Interviewer: The target is a DUF6883 domain-containing protein from Opitutae: MELPSKENCYVDERKVTDYLLNTSQMPAAAKARFFISCGFTLDEWPELARALKAHGQTQCVVGTTESAYGAKYEIEGPLKCPDSRSPVVRSVWQIDKDELAPRLITAYPVLK

The starting antibody Fv, numbered sequentially along each chain, is: VH: EVQLVESGGGLIQPGGSLRLSCAASGLTFSRHLMHWVRQAPGKGLEWVSVLYRNGDPDYADSVKGRFTISRNNSKNTLYLQMNSLRAEDTAIYYCARIGFRENTSWGQGTLVTVSS VL: DIQMTQSPSSVSASVGDRVTITCRASQGSKHNLAWYQQKPGKAPQLLIYAVSKLASGVPPRFSGSGSGTDFTLTITSLQPEDFASYYCQQYNISTPYTFGGGTKVEIK

Modelled complex:
């Protein structure tokens, strides 16, 4: 099972720079510390965006949630990181009602 | 000071293969996005390939399937393996660090000539 | 691939002139466009990144602007050392990182 319209999924700059790599703002700080510990940096923020886009395009849907505002898809699998690790990450994508392209909502490590 | 030095250019017949190398001082390739950019004589710049820090490559459509970017971390050397060369591949090939911020470094290039 | 259409292909100007170079992308992204200067026989040098941010050491007479698919490099007072070729580059999250065709700035 795969993300619908996966080839068109996108990652907004502010989601990465202001949230996923932002260590000064709770509750996102723990997520940011995780991605930084894997070698991602604010200076090269698009590298995390690209990695998460590839994660959404290549990994499996493990959950879906539908609402009046659209559908959310949880994608889970290894994320290839600059420090050569591939930790299991869950990325969450939303296709808004009447839209086609999935947009990244969040991502975090899966403890196993 | 960062210095990038390309080598391996030369004259080759169409259909041939050539491997370009780029050696660095002042730079660890595995910590940066590394690119190959080419410029045909008297023409503009053409992006060829990138190697991301996580080891993923990508290519311009004009070279996809024929060229392979890679690196050897222990030798701190970037490579471009060029197969099935064509006359339109004739160019100066630059090794470059091009990040998403202002961090850039370029070599002086190595000439590849593909001619009968 | 994304195409970058750069114009003009060349311009003749005098020292002190204002020079404007444009670049049009076939698909929009306004946050990751760069401009490079290349002097004959030399490798390119970064002037502008992220549409409008000056690279370190670049004189303030250079500026970048634009949105959507249309981008501009402006030199507000042309100096003799600005005689060079200029290239835009689309540098989005995803490849290709396509260059424009270039603009040669010649001193009249």
């Amino acid at each position: 099972m795969e993300l619908p319209s996966k080839e068109n999924c996108y990652v907004d700059e502010r989601k990465v720079t202001d949230y996923l790599l932002n260590t000064s703002q709770m509750p996102a700080a723990a997520k940011a510390r995780f991605f930084i510990s894997c070698g991602f940096t604010l200076d090269e923020w698009p590298e995390l965006a690209r990695a998460l886009k590839a994660h959404g395009q290549t990994q499996c849907v493990v959950g879906t949630t539908e609402s009046a505002y659209g559908a959310k898809y949880e994608i889970e699998g290894p994320l290839k990181c600059p420090d050569s690790r591939s930790p299991v990450v869950r990325s969450v994508w939303q296709i808004d009602k009447d839209e086609l392209a999935p947009r990244l909502i969040t991502a975090y490590p899966v403890l196993k | 000071e960062v210095q990038l030095v390309e080598s391996g250019g030369g004259l080759i017949q169409p259909g041939g293969s050539l491997r370009l190398s780029c050696a660095a001082s002042g730079l660890t390739f595995s910590r940066h996005l590394m690119h190959w950019v080419r410029q045909a004589p008297g023409k503009g710049l053409e992006w060829v390939s990138v190697l991301y820090r996580n080891g993923d490559p990508d290519y311009a459509d004009s070279v996809k399937g024929r060229f392979t970017i890679s690196r050897n971390n222990s030798k701190n050397t970037l490579y471009l393996q060029m197969n099935s060369l064509r006359a339109e591949d004739t160019a100066i090939y630059y090794c470059a660090r091009i990040g998403f911020r202002e961090n850039t470094s370029w070599g002086q290039g190595t000439l590849v000539t593909v001619s009968s | 691939d994304i195409q970058m259409t750069q114009s003009p292909s060349s311009v003749s100007a005098s020292v002190g002139d204002r020079v404007t170079i444009t670049c049009r992308a076939s698909q929009g992204s306004k946050h990751n466009l760069a401009w490079y200067q290349q002097k004959p026989g030399k490798a390119p040098q970064l002037l502008i990144y992220a549409v409008s941010k000056l690279a370190s050491g670049v004189p303030p007479r250079f500026s970048g602007s634009g949105s959507g698919t249309d981008f501009t490099l402006t030199i507000t007072s042309l100096q003799p050392e600005d005689f060079a070729s200029y290239y835009c580059q689309q540098y989005n999250i995803s490849t290709p990182y396509t260059f424009g065709g270039g603009t040669k700035v010649e001193i009249k």

Designer: All structures and binding outcomes here are computed predictions, not measurements.

Interviewer: What does VH His32→Tyr / VL His31→Asn do?

Designer: Computed binding goes down, so the starting design remains the parent. VH His32 has no steady contact, and VL His31 only grazes target Glu13 and Trp45. The mutant cannot be placed reliably, and such sparse contacts don't explain why.

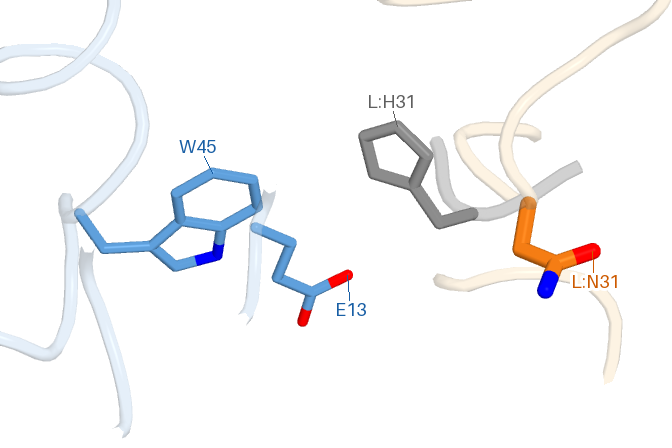
VL His31→Asn overlaid on the parent's pose near Glu13 and Trp45, with the old side chain gray, the new one orange and target residues blue. In every panel, a dashed line is a polar contact in that particular model; a bond that most other predictions lack is treated as absent in the text.

Interviewer: And VL His31→Asn / Ser94→Gln?

Designer: The pair is predicted to be deleterious. Ser94, in CDR-L3, hydrogen-bonds to target Lys53, and the longer glutamine may not fit that spacing. But the mutant's position is uncertain, and the change at 31 could equally be responsible.

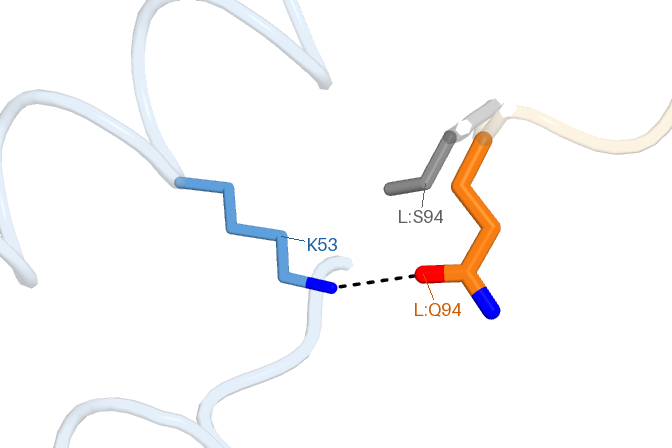
VL Ser94→Gln with target Lys53.

Interviewer: What about VH Asn54→Asp / VL Ile93→Leu?

Designer: The modelled interface deteriorates, leaving no dependable pose. VH Asn54, in CDR-H2, hydrogen-bonds to the backbone of target Lys80, and aspartate lacks its donor amide. VL Ile93 rests against target Trp45, Pro46, Ala49 and Arg50, where leucine's different branching might fit less well.

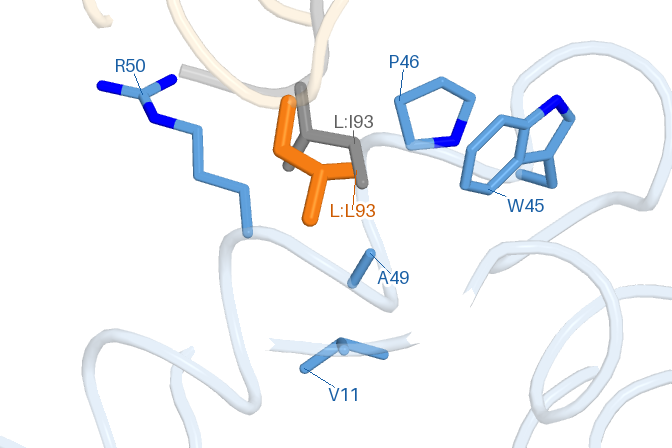
VL Ile93→Leu with target Trp45, Pro46, Ala49 and Arg50.

Interviewer: How does VH Asn54→Ser / Asp56→Leu fare?

Designer: Computed binding goes up, and this mutant becomes the parent. Ser54 trades the hydrogen bond to target Lys80 for side-chain and backbone bonds to target Glu47. Leu56 gives up aspartate's salt bridges with target Arg50 and Lys80, and instead lies against both and against Ala54. The long stems of arginine and lysine can offer a good hydrophobic surface. Meanwhile, Arg50 gains a salt bridge from VH Asp58 and a backbone hydrogen bond from VH Pro57. The benefit may come from this whole rearrangement.

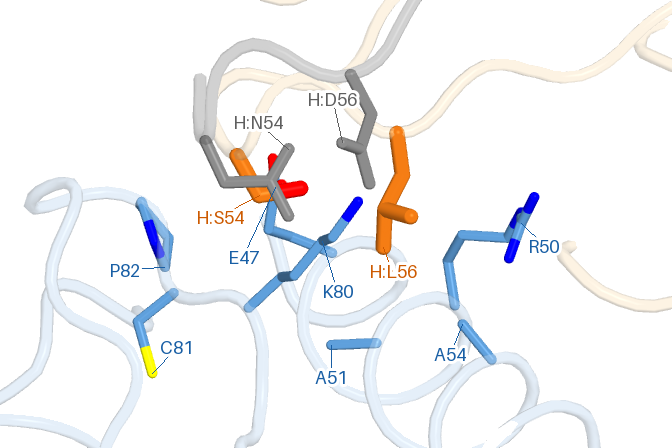
VH Asn54→Ser / Asp56→Leu with target Glu47, Arg50, Ala54 and Lys80.

Interviewer: What happens with VH Asp58→Tyr / VL Ile93→Tyr?

Designer: Predicted binding falls sharply, with no trustworthy pose. Tyrosine at VH 58 cannot keep the salt bridge to target Arg50. At VL 93, its ring may crowd target Val11, Trp45 and Ala49, which isoleucine now touches.

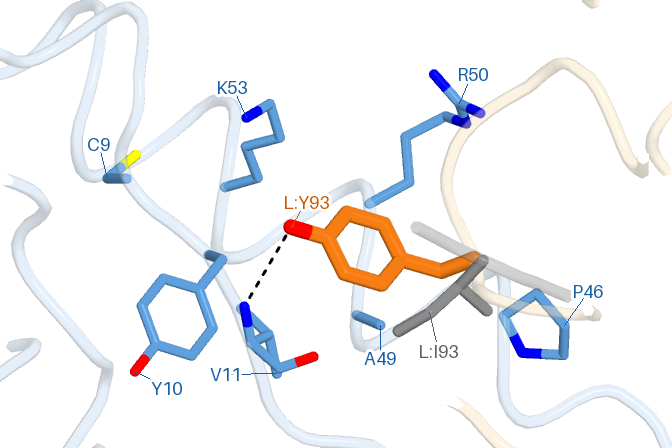
VL Ile93→Tyr with target Val11, Pro46, Ala49 and Arg50.

Interviewer: And VH Tyr52→Phe / VL Tyr97→Trp?

Designer: The modelled interface improves, and both changes pass into the parent. VH Phe52 touches target Pro46, Glu47 and Arg50 just as tyrosine does, without the hydroxyl. VL Trp97 sits against Pro46, which the smaller tyrosine only brushes, and aromatic faces generally suit proline rings. Nearby, VH Phe100 gains contact with target Glu44, while VH Arg53 exchanges its salt bridge with Glu47 for packing.

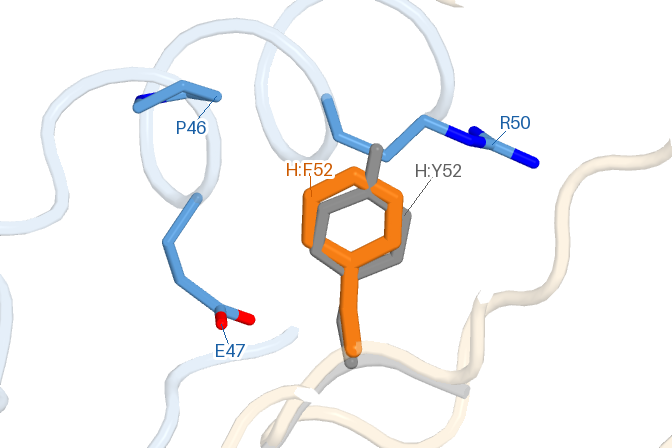
VH Tyr52→Phe with target Pro46, Glu47 and Arg50.

Interviewer: What does VH Leu56→Thr / VL Ser29→Asn give?

Designer: A large drop in computed binding, and no settled placement. VL Ser29 has no consistent contact, so suspicion falls on VH 56. Shorter, more polar threonine may cover target Arg50, Ala54 and Lys80 poorly.

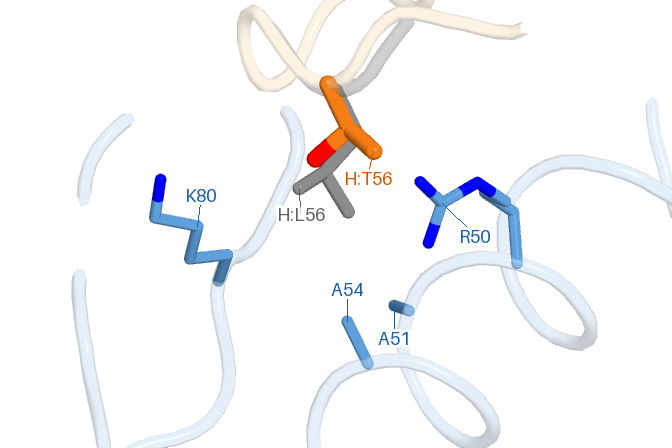
VH Leu56→Thr overlaid on the parent's pose near target Arg50, Ala54 and Lys80.

Interviewer: How about VH Leu56→Phe / Phe100→Met?

Designer: That is predicted to be strongly deleterious, and the pose becomes uncertain. A rigid ring may not fit leucine's place beside target Ala54. In CDR-H3, flexible methionine replaces the ring lying on target Glu44 and Pro46. Either could be the cause.

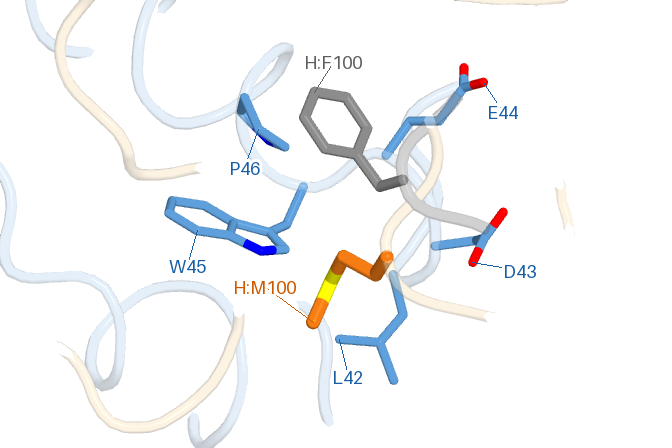
VH Phe100→Met with target Glu44, Trp45 and Pro46.

Interviewer: And VH Pro57→Met / Asp58→Ala?

Designer: The modelled interface deteriorates badly, with no reliable arrangement. Both parent residues hold target Arg50, Pro57 through its backbone and Asp58 through its charge. Alanine removes that charge, and losing proline may loosen the loop.

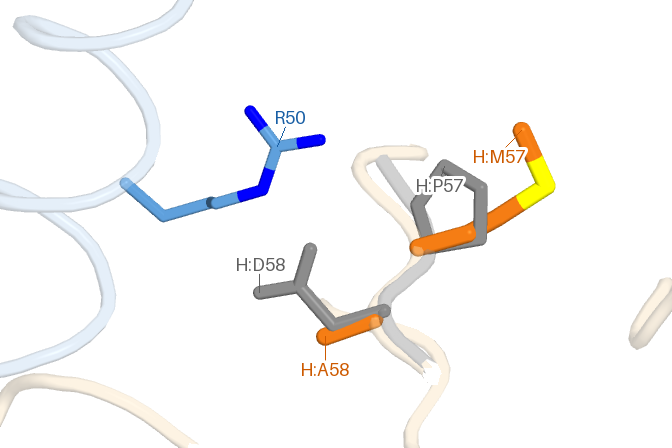
VH Pro57→Met / Asp58→Ala overlaid on the parent's pose near target Arg50.

Interviewer: What about VH Phe52→Tyr alone?

Designer: Computed binding goes down steeply. Tyrosine keeps target Glu47 and Arg50 but loses Pro46, and VH Phe100 loses target Glu44. This isolates the hydroxyl, which seems to disturb the packing around Pro46, at least with VL Trp97 present.

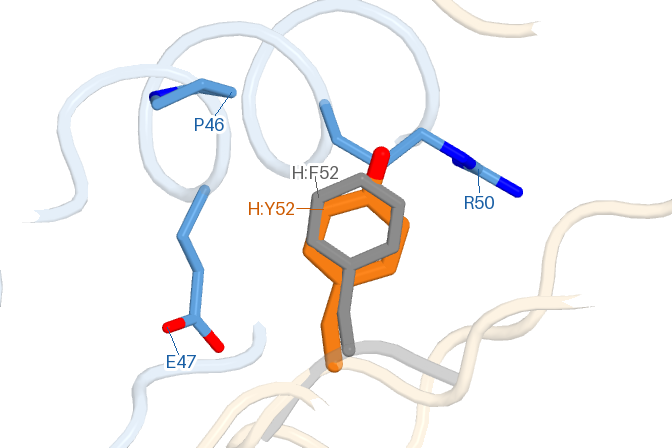
VH Phe52→Tyr with target Pro46, Glu47 and Arg50.

Interviewer: What comes of VH Leu56→Gly / VL Ile93→Leu?

Designer: The prediction is deleterious. VH Gly56 makes a backbone hydrogen bond to target Arg50, but all of leucine's packing disappears. VL Leu93 keeps target Val11 and Ala49 while losing Glu13 and Trp45. New salt bridges join VH Arg53 to target Glu47 and VH Arg97 to target Asp43, yet they apparently don't repay the lost packing and the lost hydrogen bonds from VH Ser54 and Pro57.

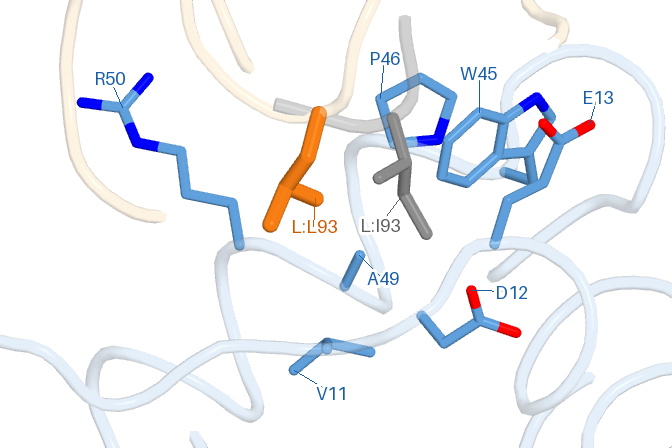
VL Ile93→Leu with target Val11, Glu13, Trp45 and Ala49.

Interviewer: And VH Asp58→Phe / Phe100→Ile?

Designer: Predicted binding drops a long way, and no convincing pose emerges. The salt bridge to target Arg50 is again impossible. Isoleucine, branched close to the backbone, might also fit poorly over target Pro46, but its effect can't be separated.

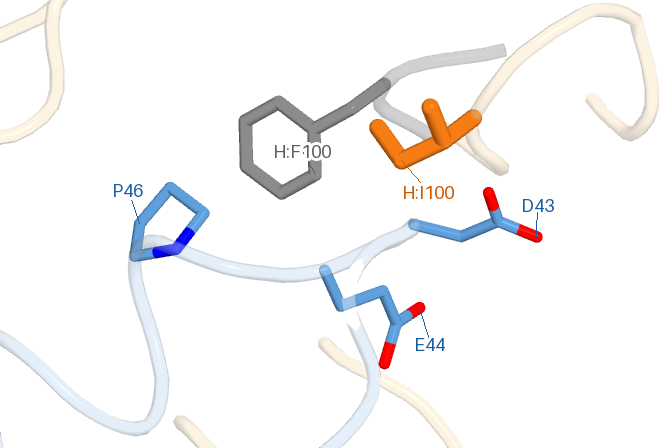
VH Phe100→Ile overlaid on the parent's pose near target Asp43, Glu44 and Pro46.

Interviewer: What does VH Asp58→Val do by itself?

Designer: It is predicted to be highly deleterious, leaving the placement unresolved. This single change shows that the position matters. Tyrosine, alanine, phenylalanine and valine differ widely in size but all lack negative charge, which suggests that pairing with target Arg50 is the requirement.

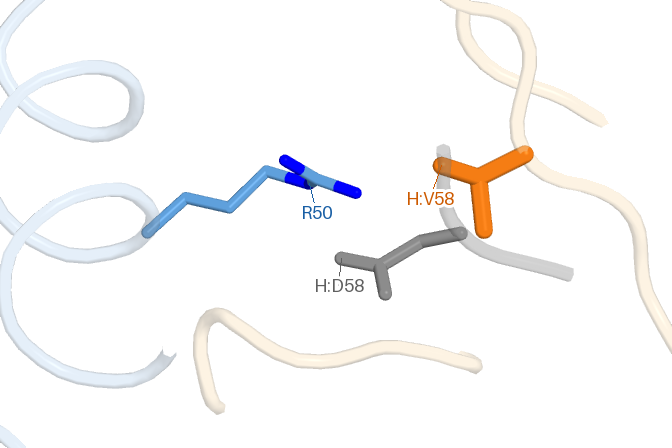
VH Asp58→Val with target Arg50.

Interviewer: How does VL Tyr91→Val / Asn92→Val do?

Designer: Computed binding declines. The parent's residues only skim target Trp45, with Asn92 also near Glu13, and the valines stay just as peripheral. VH Phe100 and VL Ile93 even gain contacts, with target Asp43 and Asp12 respectively, so the contacts offer no clear explanation.

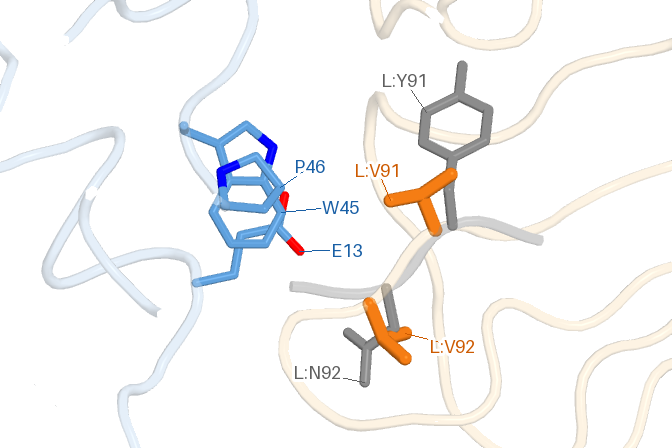
VL Tyr91→Val / Asn92→Val with target Glu13, Trp45 and Pro46.

Interviewer: And VH Leu56→Asp / Arg101→Tyr?

Designer: The modelled interface deteriorates severely, with no credible pose. Tyrosine cannot form Arg101's salt bridge to target Asp43. Aspartate at 56 gives up leucine's hydrophobic contact and may compete with VH Asp58 for target Arg50.

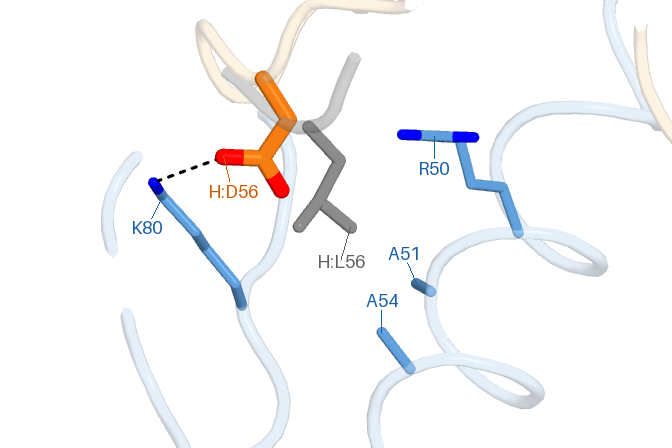
VH Leu56→Asp with target Arg50, Ala54 and Lys80.

Interviewer: What about VH Phe52→Tyr / Arg53→Phe?

Designer: Computed binding goes down. Tyr52 again loses target Pro46. Phe53 gives up arginine's hydrogen bond to the backbone of target Gly39, keeps Glu47 and Pro82, and reaches Phe40, Lys80 and Cys81. The pose shifts, and VH Ser54 loses its bonds to Glu47. The drop is smaller than with Tyr52 alone, so Phe53 may partly compensate.

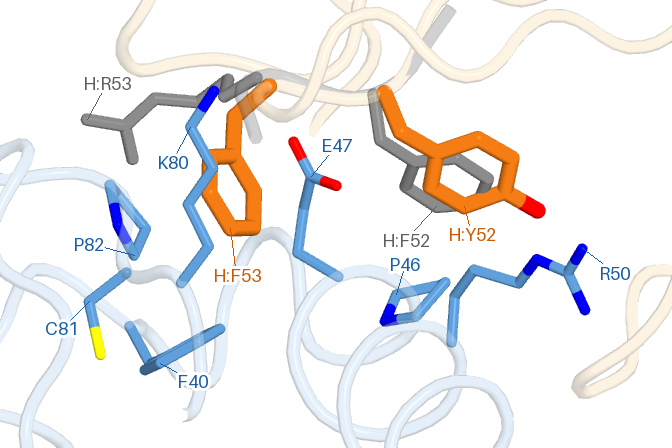
VH Phe52→Tyr / Arg53→Phe with target Phe40, Pro46, Glu47 and Pro82.

Interviewer: And VH Phe100→Leu?

Designer: It is predicted to be beneficial, and the mutant becomes the parent. Phenylalanine touches target Glu44 and Pro46, whereas leucine touches Trp45 and Pro46. Trading an acidic neighbor for tryptophan plausibly suits a hydrophobic side chain. Methionine and isoleucine appear here only alongside other changes, so their own merit is unknown.

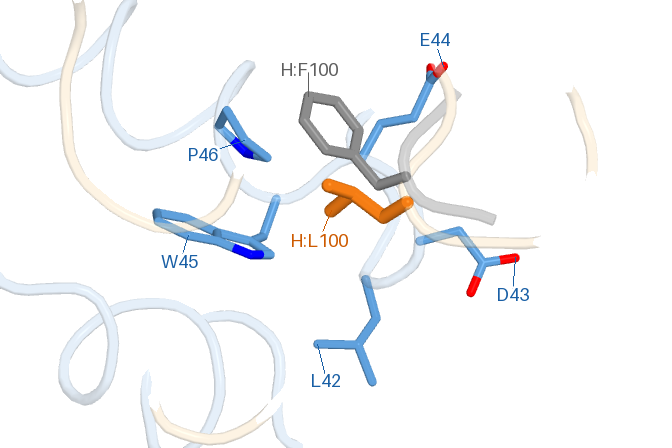
VH Phe100→Leu with target Glu44, Trp45 and Pro46.

Interviewer: Which design is best overall?

Designer: That one, carrying VH Tyr52→Phe / Asn54→Ser / Asp56→Leu / Phe100→Leu and VL Tyr97→Trp. Its computed binding is far better than the starting design's, though the modelled interface is only moderately confident.

Its sequence is: VH: EVQLVESGGGLIQPGGSLRLSCAASGLTFSRHLMHWVRQAPGKGLEWVSVLFRSGLPDYADSVKGRFTISRNNSKNTLYLQMNSLRAEDTAIYYCARIGLRENTSWGQGTLVTVSS VL: DIQMTQSPSSVSASVGDRVTITCRASQGSKHNLAWYQQKPGKAPQLLIYAVSKLASGVPPRFSGSGSGTDFTLTITSLQPEDFASYYCQQYNISTPWTFGGGTKVEIK

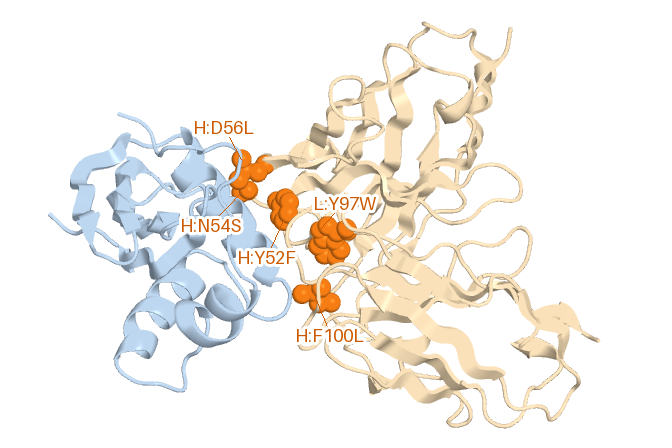
The final complex, with the target pale blue, the binder pale orange and side chains that differ from the start as orange spheres.

Interviewer: What does this target want from a binder?

Designer: The predictions favor a CDR-H2 fitted around target Glu47 and Arg50. That means a ring without a hydroxyl at VH 52, a small hydrogen-bond donor at VH 54, leucine at VH 56, and an acid at VH 58 facing Arg50, with the Pro57 backbone assisting. They also favor hydrophobic cover for target Trp45 and Pro46, with VH Leu100 on both and VL Trp97 on the proline. At the edges, the best design keeps VH Arg53 bonded to target Gly39 and VH Arg101 paired with target Asp43.

The clearest things to avoid are an uncharged residue at VH 58 and tyrosine at VH 52 alongside VL Trp97. Replacing VH Leu56 or VL Ile93 also looks unfavorable, although that evidence comes only from paired changes.